# A nanobody against Streptomyces acetylxylan esterase

The target is a Streptomyces acetylxylan esterase, an enzyme that removes acetyl groups from xylan.

Target sequence: THPPHPHTTRRQHTRAAGAAAAAKPHDAVDAERVAVLGGSQGGGLALAVAGLRDDVAATVADVPFLCHYRRASQITDAGPYAEIARWLSGHRFRIEEAMETLSYFDGVNFAARASAPAWFSVGLMDRVCPSSTVFAAYHRYAGPAEIEVFPYNGHEGGAEYDLPRKLGALRGVFGA

Starting nanobody: EVQLVESGGGLVQAGGSLRLSCVASGITLRDNLLAWYRQPPGNERDWVATIVQDTEHYADSVKGRFTVSRDNAKNTLYLQMNSLEPEDTATYYCWDDDYDIWGQGTLVTVSS

Folding the sequences together gives this model.
């Protein structure tokens, strides 16, 4: 009796706002508006959901991972992107194959398909998700987008200091 | 060898203008996130502006007065500083965020 609602992905910073909508003679899309939020890997997944689904009303991507794999693997010397670079160094004949495969999971490509308003954050000192890869996703985002820049912060981004902006954005979208 | 070299600093009267340049060698700036920071005498380094592709971001203290730009053909980052005030006195550094490379700095002194 509980068919799965088309939902956003849940993350440590993500709230899923999903419920089966009932009582309308048509499938009224406005009754099933959801926000997708996440940081790091969750931020990249939020972009993926925003690009793949039509029922997203707001996207929050904090220091998103999974963006611009080709660049990230070339400029990162630590963390998960560096693991990709190390694998490529031992598999040079498969670099283009790997990049083509990764492109299907790249937040830049999902951002290019996403229409909901989005709020990005980036830390200029971030060594896990290099700031230019975050900006690549922001720059390609098809819907309205803004980005908050934390010039002295690393992968923590704005942390609790960014919360008022994000809550204000969600209130604006959902009328609260 | 990879280097960022700032130039264009000097002494200028309040209300005046200067244009700083940062020329890169050994790397290409085109796709990198680039920034200007400044260190006032006796103080910590402060962020001034960031540029990546088509987006520019500025510290509140310089919005409307400073413009960051890039000339990819010359591999050069610029900072146009207008309406200078004595509090803008600092050593200005360019930074390539992606490679974590700093220039040596260029001193700007704004006299009243």
């Amino acid at each position: 009796t509980h068919p799965p609602h088309p939902h956003t992905t849940r993350r440590q910073h993500t709230r899923a706002a999903g419920a089966a909508a009932a009582a309308k003679p048509h499938d009224a899309v406005d009754a099933e508006r959801v926000a997708v939020l996440g940081g790091s890997q969750g931020g990249g997944l939020a972009l993926a959901v925003a690009g793949l689904r039509d029922d997203v009303a707001a996207t929050v991507a904090d220091v998103p991972f999974l963006c611009h794999y080709r660049r990230a693997s070339q400029i990162t010397d630590a963390g998960p992107y560096a693991e990709i670079a190390r694998w490529l160094s031992g598999h040079r004949f498969r670099i283009e194959e790997a990049m083509e495969t990764l492109s299907y999971f790249d937040g830049v490509n999902f951002a290019a398909r996403a229409s909901a308003p989005a709020w990005f954050s980036v830390g200029l000192m971030d060594r896990v998700c290099p700031s230019s890869t975050v900006f690549a996703a922001y720059h390609r985002y098809a819907g309205p987008a803004e980005i908050e820049v934390f010039p002295y912060n690393g992968h923590e981004g704005g942390a609790e200091y960014d919360l008022p902006r994000k809550l204000g954005a969600l209130r604006g979208v959902f009328g609260a | 060898e990879v280097q960022l070299v700032e130039s264009g600093g000097g002494l200028v009267q309040a209300g005046g203008s200067l244009r700083l340049s940062c020329v890169a060698s050994g790397i290409t700036l085109r796709d990198n996130l680039l920034a200007w920071y400044r260190q006032p005498p006796g103080n910590e380094r402060d962020w001034v502006a960031t540029i990546v592709q088509d987006t520019e971001h500025y510290a509140d203290s310089v919005k409307g007065r400073f413009t960051v730009s890039r000339d990819n053909a010359k591999n050069t980052l610029y900072l146009q500083m207008n309406s200078l005030e004595p509090e803008d006195t600092a050593t200005y550094y360019c930074w390539d965020d992606d490679y974590d490379i700093w220039g040596q700095g260029t001193l700007v002194t704004v006299s009243s």

The site includes the target's helical residues Arg71, Ile75, Ser131, Ser132, Phe135, His139 and Arg140, strand residue Val149, and loop residues Leu124, Met125, Arg127, Pro151 and Tyr152. Numbering is sequential along each chain, not by an antibody scheme.

All structures and binding effects here are computed, not measured. Each design mutates the template, the best nanobody so far, and is compared with it.

## The CDR loops and the target's helices

What do N32M in CDR1 and Q53G in CDR2 do together?

Prediction: The design ranks far lower. The template's Asn32 hydrogen-bonds to target Arg71, and its Gln53 rests against target His139. Methionine lacks the amide and glycine has no side chain, so either loss could matter. The variant cannot be placed reliably on the target.

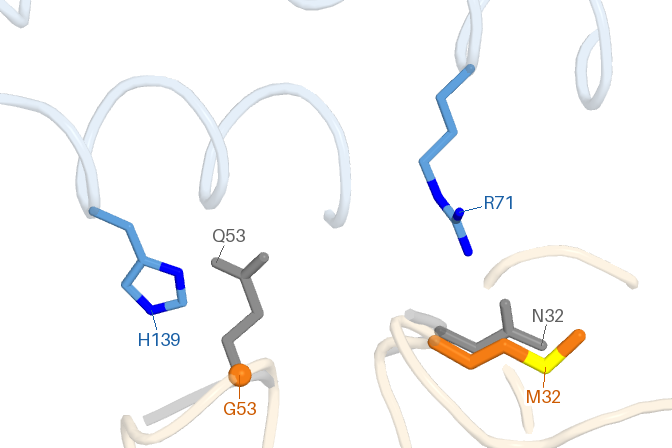
N32M and Q53G near Arg71 and His139, with old side chains gray, new ones orange and target residues blue. Each close-up shows one of several predicted models, with close polar atoms joined by dashes; a bond that most other predictions lack is treated as absent in the text.

How does V52S in CDR2 fare alongside D100L in CDR3?

Prediction: Computed binding goes down sharply. The binder gives up Val52's nonpolar contact with target Phe135 and Asp100's salt bridge to target Arg127. No dependable pose emerges, and the two effects cannot be separated.

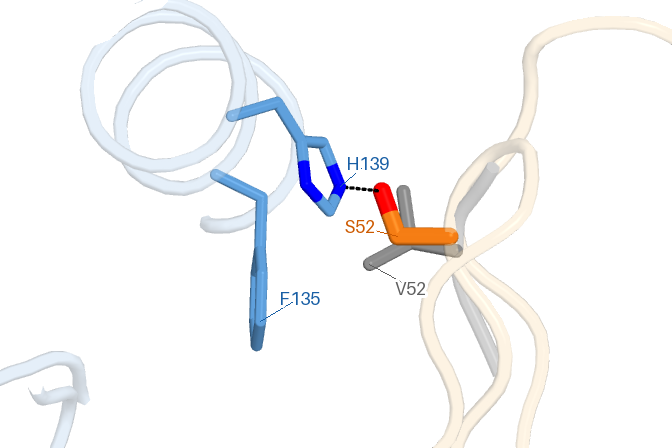
V52S beside target Phe135 and His139.

What about T55S alone, in CDR2?

Prediction: This is a better predicted binder. The binder's Thr55 only grazes target Phe135, Tyr138 and His139, whereas Ser55 settles against His139. Shedding a methyl group while keeping the hydroxyl may allow a closer fit. T55S joins the template.

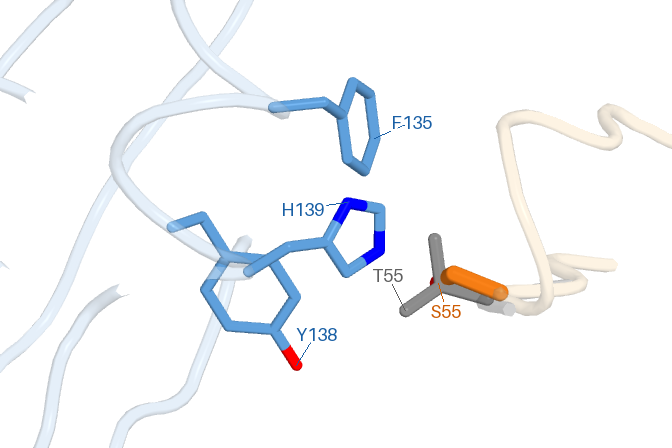
T55S with target Phe135, Tyr138 and His139.

What follows from L33F in CDR1 with D97Y in CDR3?

Prediction: The pair ranks much lower. In the template, Leu33 nestles among target Leu124, Ser131 and Phe135, while Asp97 hydrogen-bonds to target Ser131 and holds Arg127 through a salt bridge and a backbone hydrogen bond. Either ring might crowd this area, but the variant's pose is too uncertain to tell.

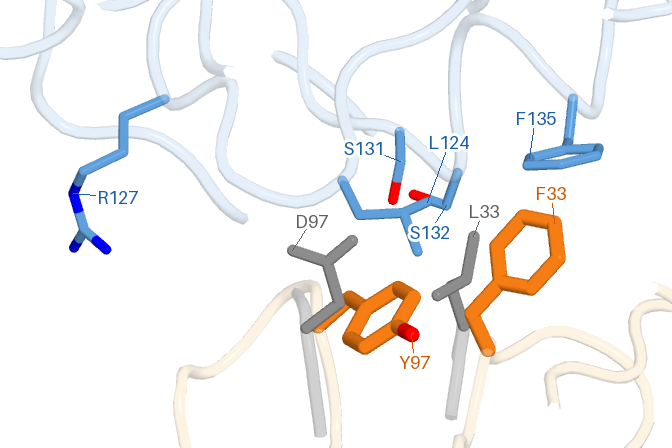
L33F and D97Y with target Leu124, Arg127, Ser131 and Phe135.

How do N32D in CDR1 and D97T in CDR3 compare?

Prediction: Computed binding goes up. At binder position 32, the hydrogen bond to target Arg71 becomes a salt bridge. Thr97 keeps a hydrogen bond to target Ser131, though the aspartate's links to Arg127 go, as does binder Tyr37's contact with target Met125. The new charge pair plausibly outweighs these losses, but neither mutation is tested alone. Both enter the template.

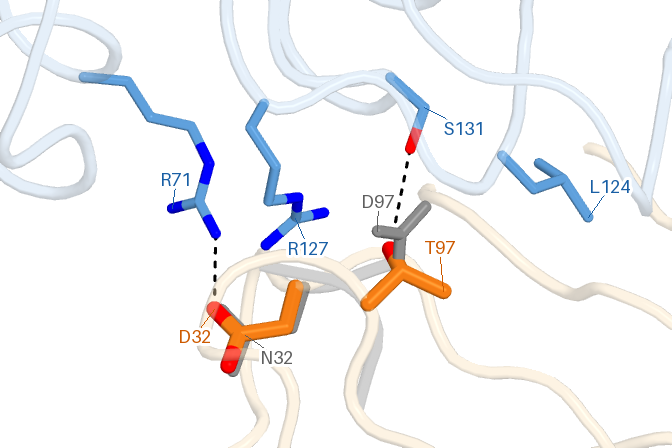
N32D and D97T with target Arg71, Arg127 and Ser131.

What happens with Q53W in CDR2 and W95S in CDR3?

Prediction: They are predicted to diminish binding greatly. The binder's Trp53 lies against target Ala136 and His139 but loses glutamine's hydrogen bond to His139, and nearby Ser55 loses its hold on that histidine too. Ser95 cannot replace the tryptophan that covered target Leu124 and Met125. New contacts elsewhere, including binder Trp102 with Met125, apparently do not compensate.

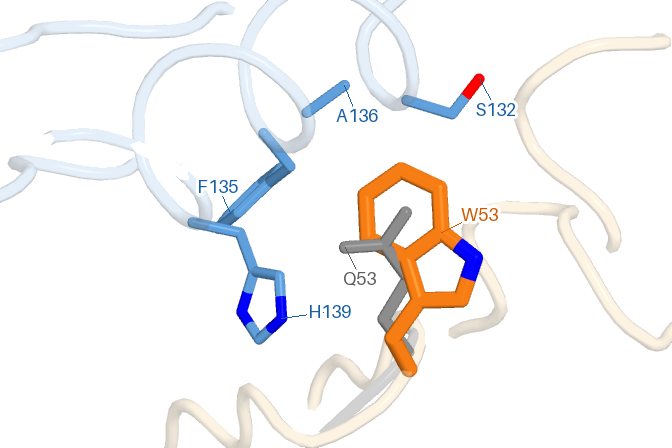
Q53W beside target Ala136 and His139.

## Around the target's Arg71 and Ile75

What is the effect of D32Q in CDR1 plus Y99K in CDR3?

Prediction: Predicted binding is weaker. The binder's neutral Gln32 reduces the salt bridge with target Arg71 to a hydrogen bond. Its Tyr99 had leaned on target Ile75, while lysine finds no lasting partner. Either loss could explain the drop, which comes despite a new contact between binder Val52 and target His139.

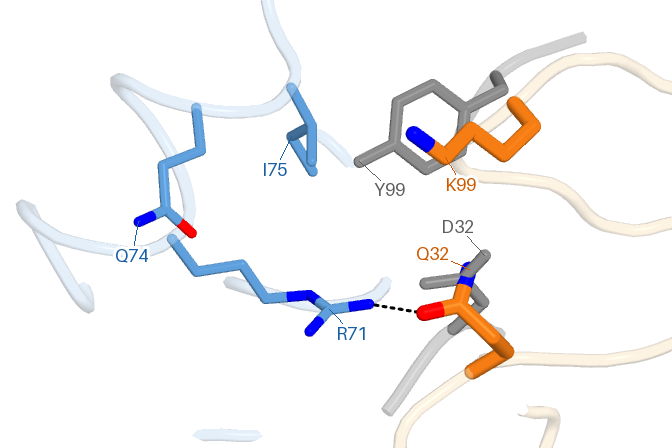
D32Q and Y99K near target Arg71, Gln74 and Ile75.

And D32V in CDR1 with D98Y in CDR3?

Prediction: The design is a far poorer predicted binder. Both binder aspartates form salt bridges with target Arg71, and Asp98 also touches target Ile75 and hydrogen-bonds to Ser132. Leaving the arginine without either acidic partner may be why no convincing pose is found.

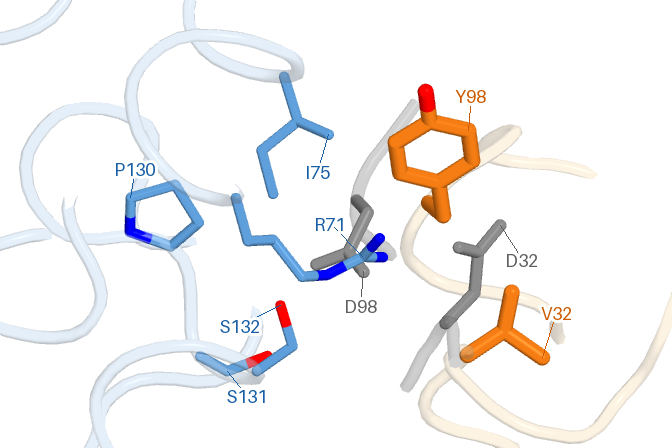
D32V and D98Y with target Arg71, Ile75 and Ser132.

## CDR2 and the Phe135 region

Does E56T in CDR2 change anything?

Prediction: The ranking is essentially unchanged. Neither glutamate nor threonine at this binder position makes a persistent target contact, which probably explains the tolerance. The template keeps Glu56.

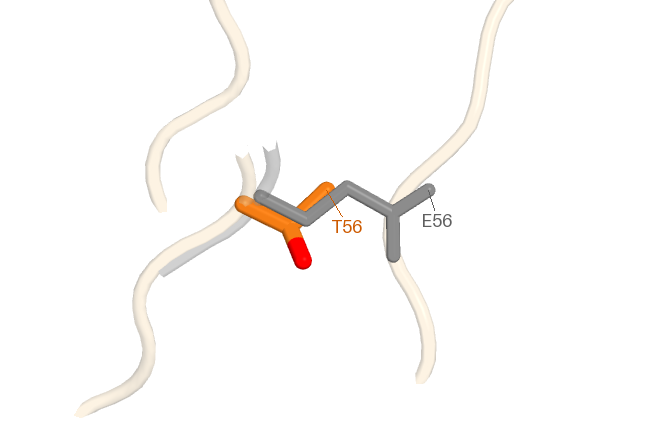
E56T, with no target residue close enough to be drawn.

What comes of L33R in CDR1 with D98E in CDR3?

Prediction: Computed binding falls steeply, and the pose is unresolved. Arginine brings length and charge where binder Leu33 fits against target Leu124, Ser131, Ser132 and Phe135. Glutamate keeps binder Asp98's charge, but its extra carbon could misalign the bonds to target Arg71 and Ser132. Either may be responsible.

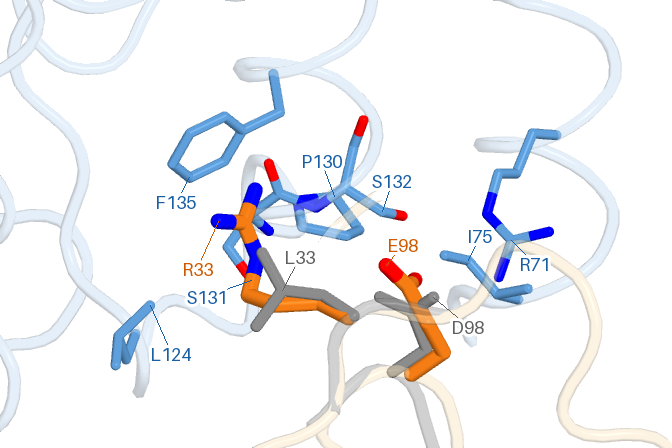
L33R and D98E laid onto the template's pose, near target Arg71, Leu124, Ser132 and Phe135.

How does Q53R in CDR2 fare by itself?

Prediction: It ranks far lower. The template's Gln53 both touches and hydrogen-bonds to target His139. Arginine may be too long here, or be repelled by nearby target Arg140, though without a trustworthy pose both explanations are tentative.

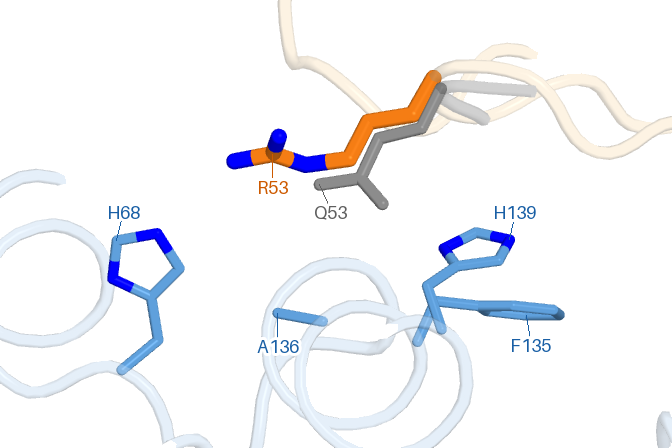
Q53R laid onto the template's pose, near target Phe135, Ala136 and His139.

What does L33Q in CDR1 do on its own?

Prediction: Predicted binding is much weaker. The binder's Gln33 hydrogen-bonds to target Ser131 and the backbone of Leu124, but leucine's close packing, including against Phe135, disappears. Binder Tyr37, Ser55 and Trp95 also lose contacts. This spot seems to need a well-fitted nonpolar side chain more than added hydrogen bonds.

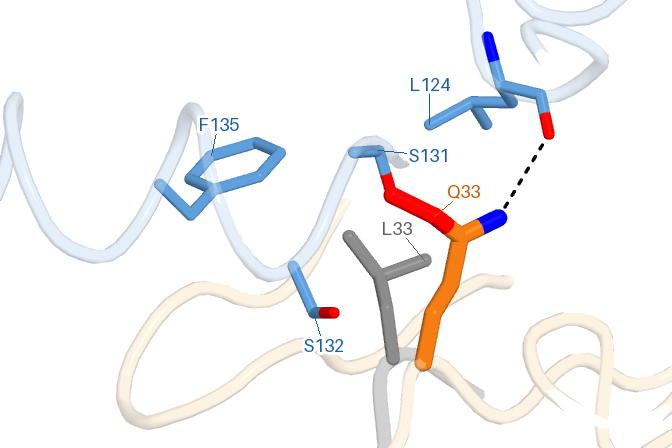
L33Q among target Leu124, Ser131, Ser132 and Phe135.

## The target's Arg127, Arg71 and His139

What do T97W and D100Q, both in CDR3, bring?

Prediction: The design ranks much lower. The binder's Trp97 touches target Ile75, Arg127 and Pro130 and forms hydrogen bonds involving the backbone with Asp126 and Arg127, but threonine's bond to Ser131 is gone. Gln100 rests against target Arg127, as Asp100 does in the template. Binder Trp47, Gln53 and Asp98 each lose a contact, suggesting that the bulky ring shifts the fit, although the lost charge at 100 may contribute.

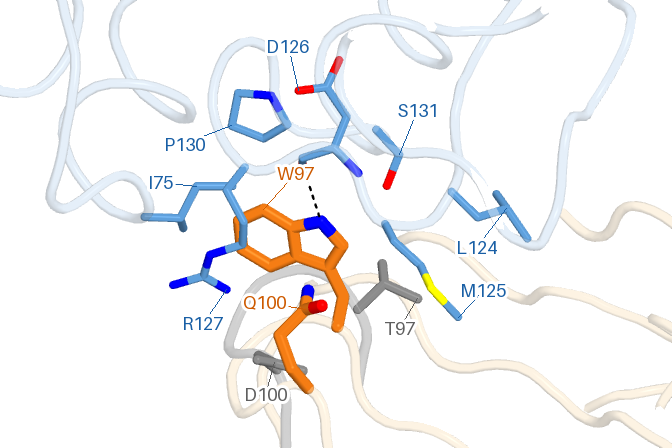
T97W and D100Q with target Ile75, Asp126, Arg127, Pro130 and Ser131.

How about D31Y in CDR1?

Prediction: Computed binding stays about level. The binder's Asp31 only brushes target Arg71 and Ser132. Tyr31 hydrogen-bonds to Arg71 through its own backbone, so the side chain appears to matter little. The template keeps Asp31.

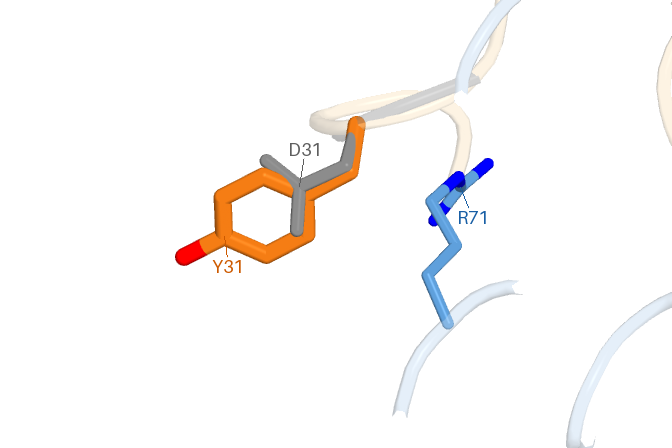
D31Y near target Arg71, with the old binder laid onto the new pose.

What results from Q53E and D54R, neighbours in CDR2?

Prediction: Together they are predicted to boost binding. The binder's Glu53 preserves glutamine's contacts with target His139 and adds a salt bridge to target Arg140. Where binder Asp54 hardly reached His139, Arg54 lies against it and hydrogen-bonds to its backbone, though Ser55 loses its packing there. Both mutations plausibly help, with their shares unknown, and both are kept.

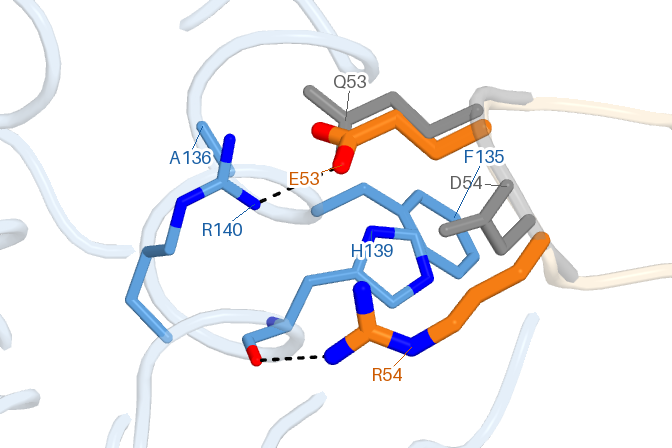
Q53E and D54R with target His139 and Arg140.

## The whole interface

This last design is the best overall. It carries N32D, Q53E, D54R, T55S and D97T, ranks far higher than the starting nanobody, and has a confidently predicted interface.

Final nanobody: EVQLVESGGGLVQAGGSLRLSCVASGITLRDDLLAWYRQPPGNERDWVATIVERSEHYADSVKGRFTVSRDNAKNTLYLQMNSLEPEDTATYYCWDTDYDIWGQGTLVTVSS

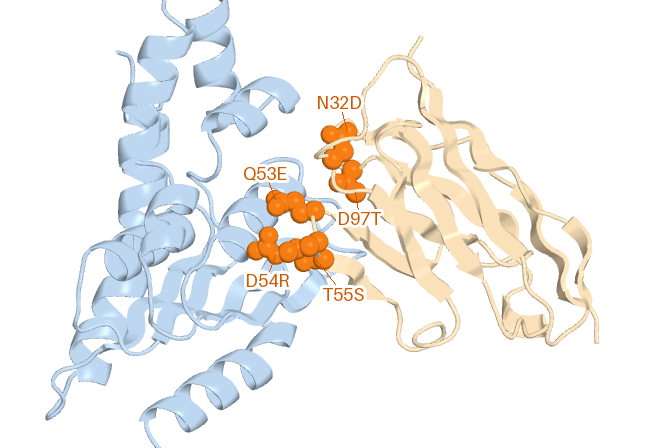
The final complex, with the target pale blue, the binder pale orange and side chains that differ from the start as orange spheres.

What does this target want from a binder?

The predictions favor a nonpolar centre flanked by well-placed charges. Binder Leu33 fits against target Leu124 and Phe135, supported by Val52 and His57 at Phe135 and Trp95 at Leu124 and Met125. Framework Tyr37 and Trp47, never mutated here, cover the target's Pro151 and Tyr152 loop.

On one flank, the favored design offers Asp32 and Asp98 to target Arg71, Tyr99 to Ile75, and a small, polar Thr97 to Ser131. On the other, Glu53 pairs with target Arg140, while Arg54 and a compact Ser55 engage His139. Binder positions 31 and 56 tolerate the substitutions tried.

The clearest things to avoid are glutamine at binder position 33 and arginine at 53, each strongly disfavored alone. On the less certain evidence of paired mutations, the predictions also argue against large rings at 97, bulkier side chains at 33, serine at 52 or 95, and removing the acids that face target Arg71.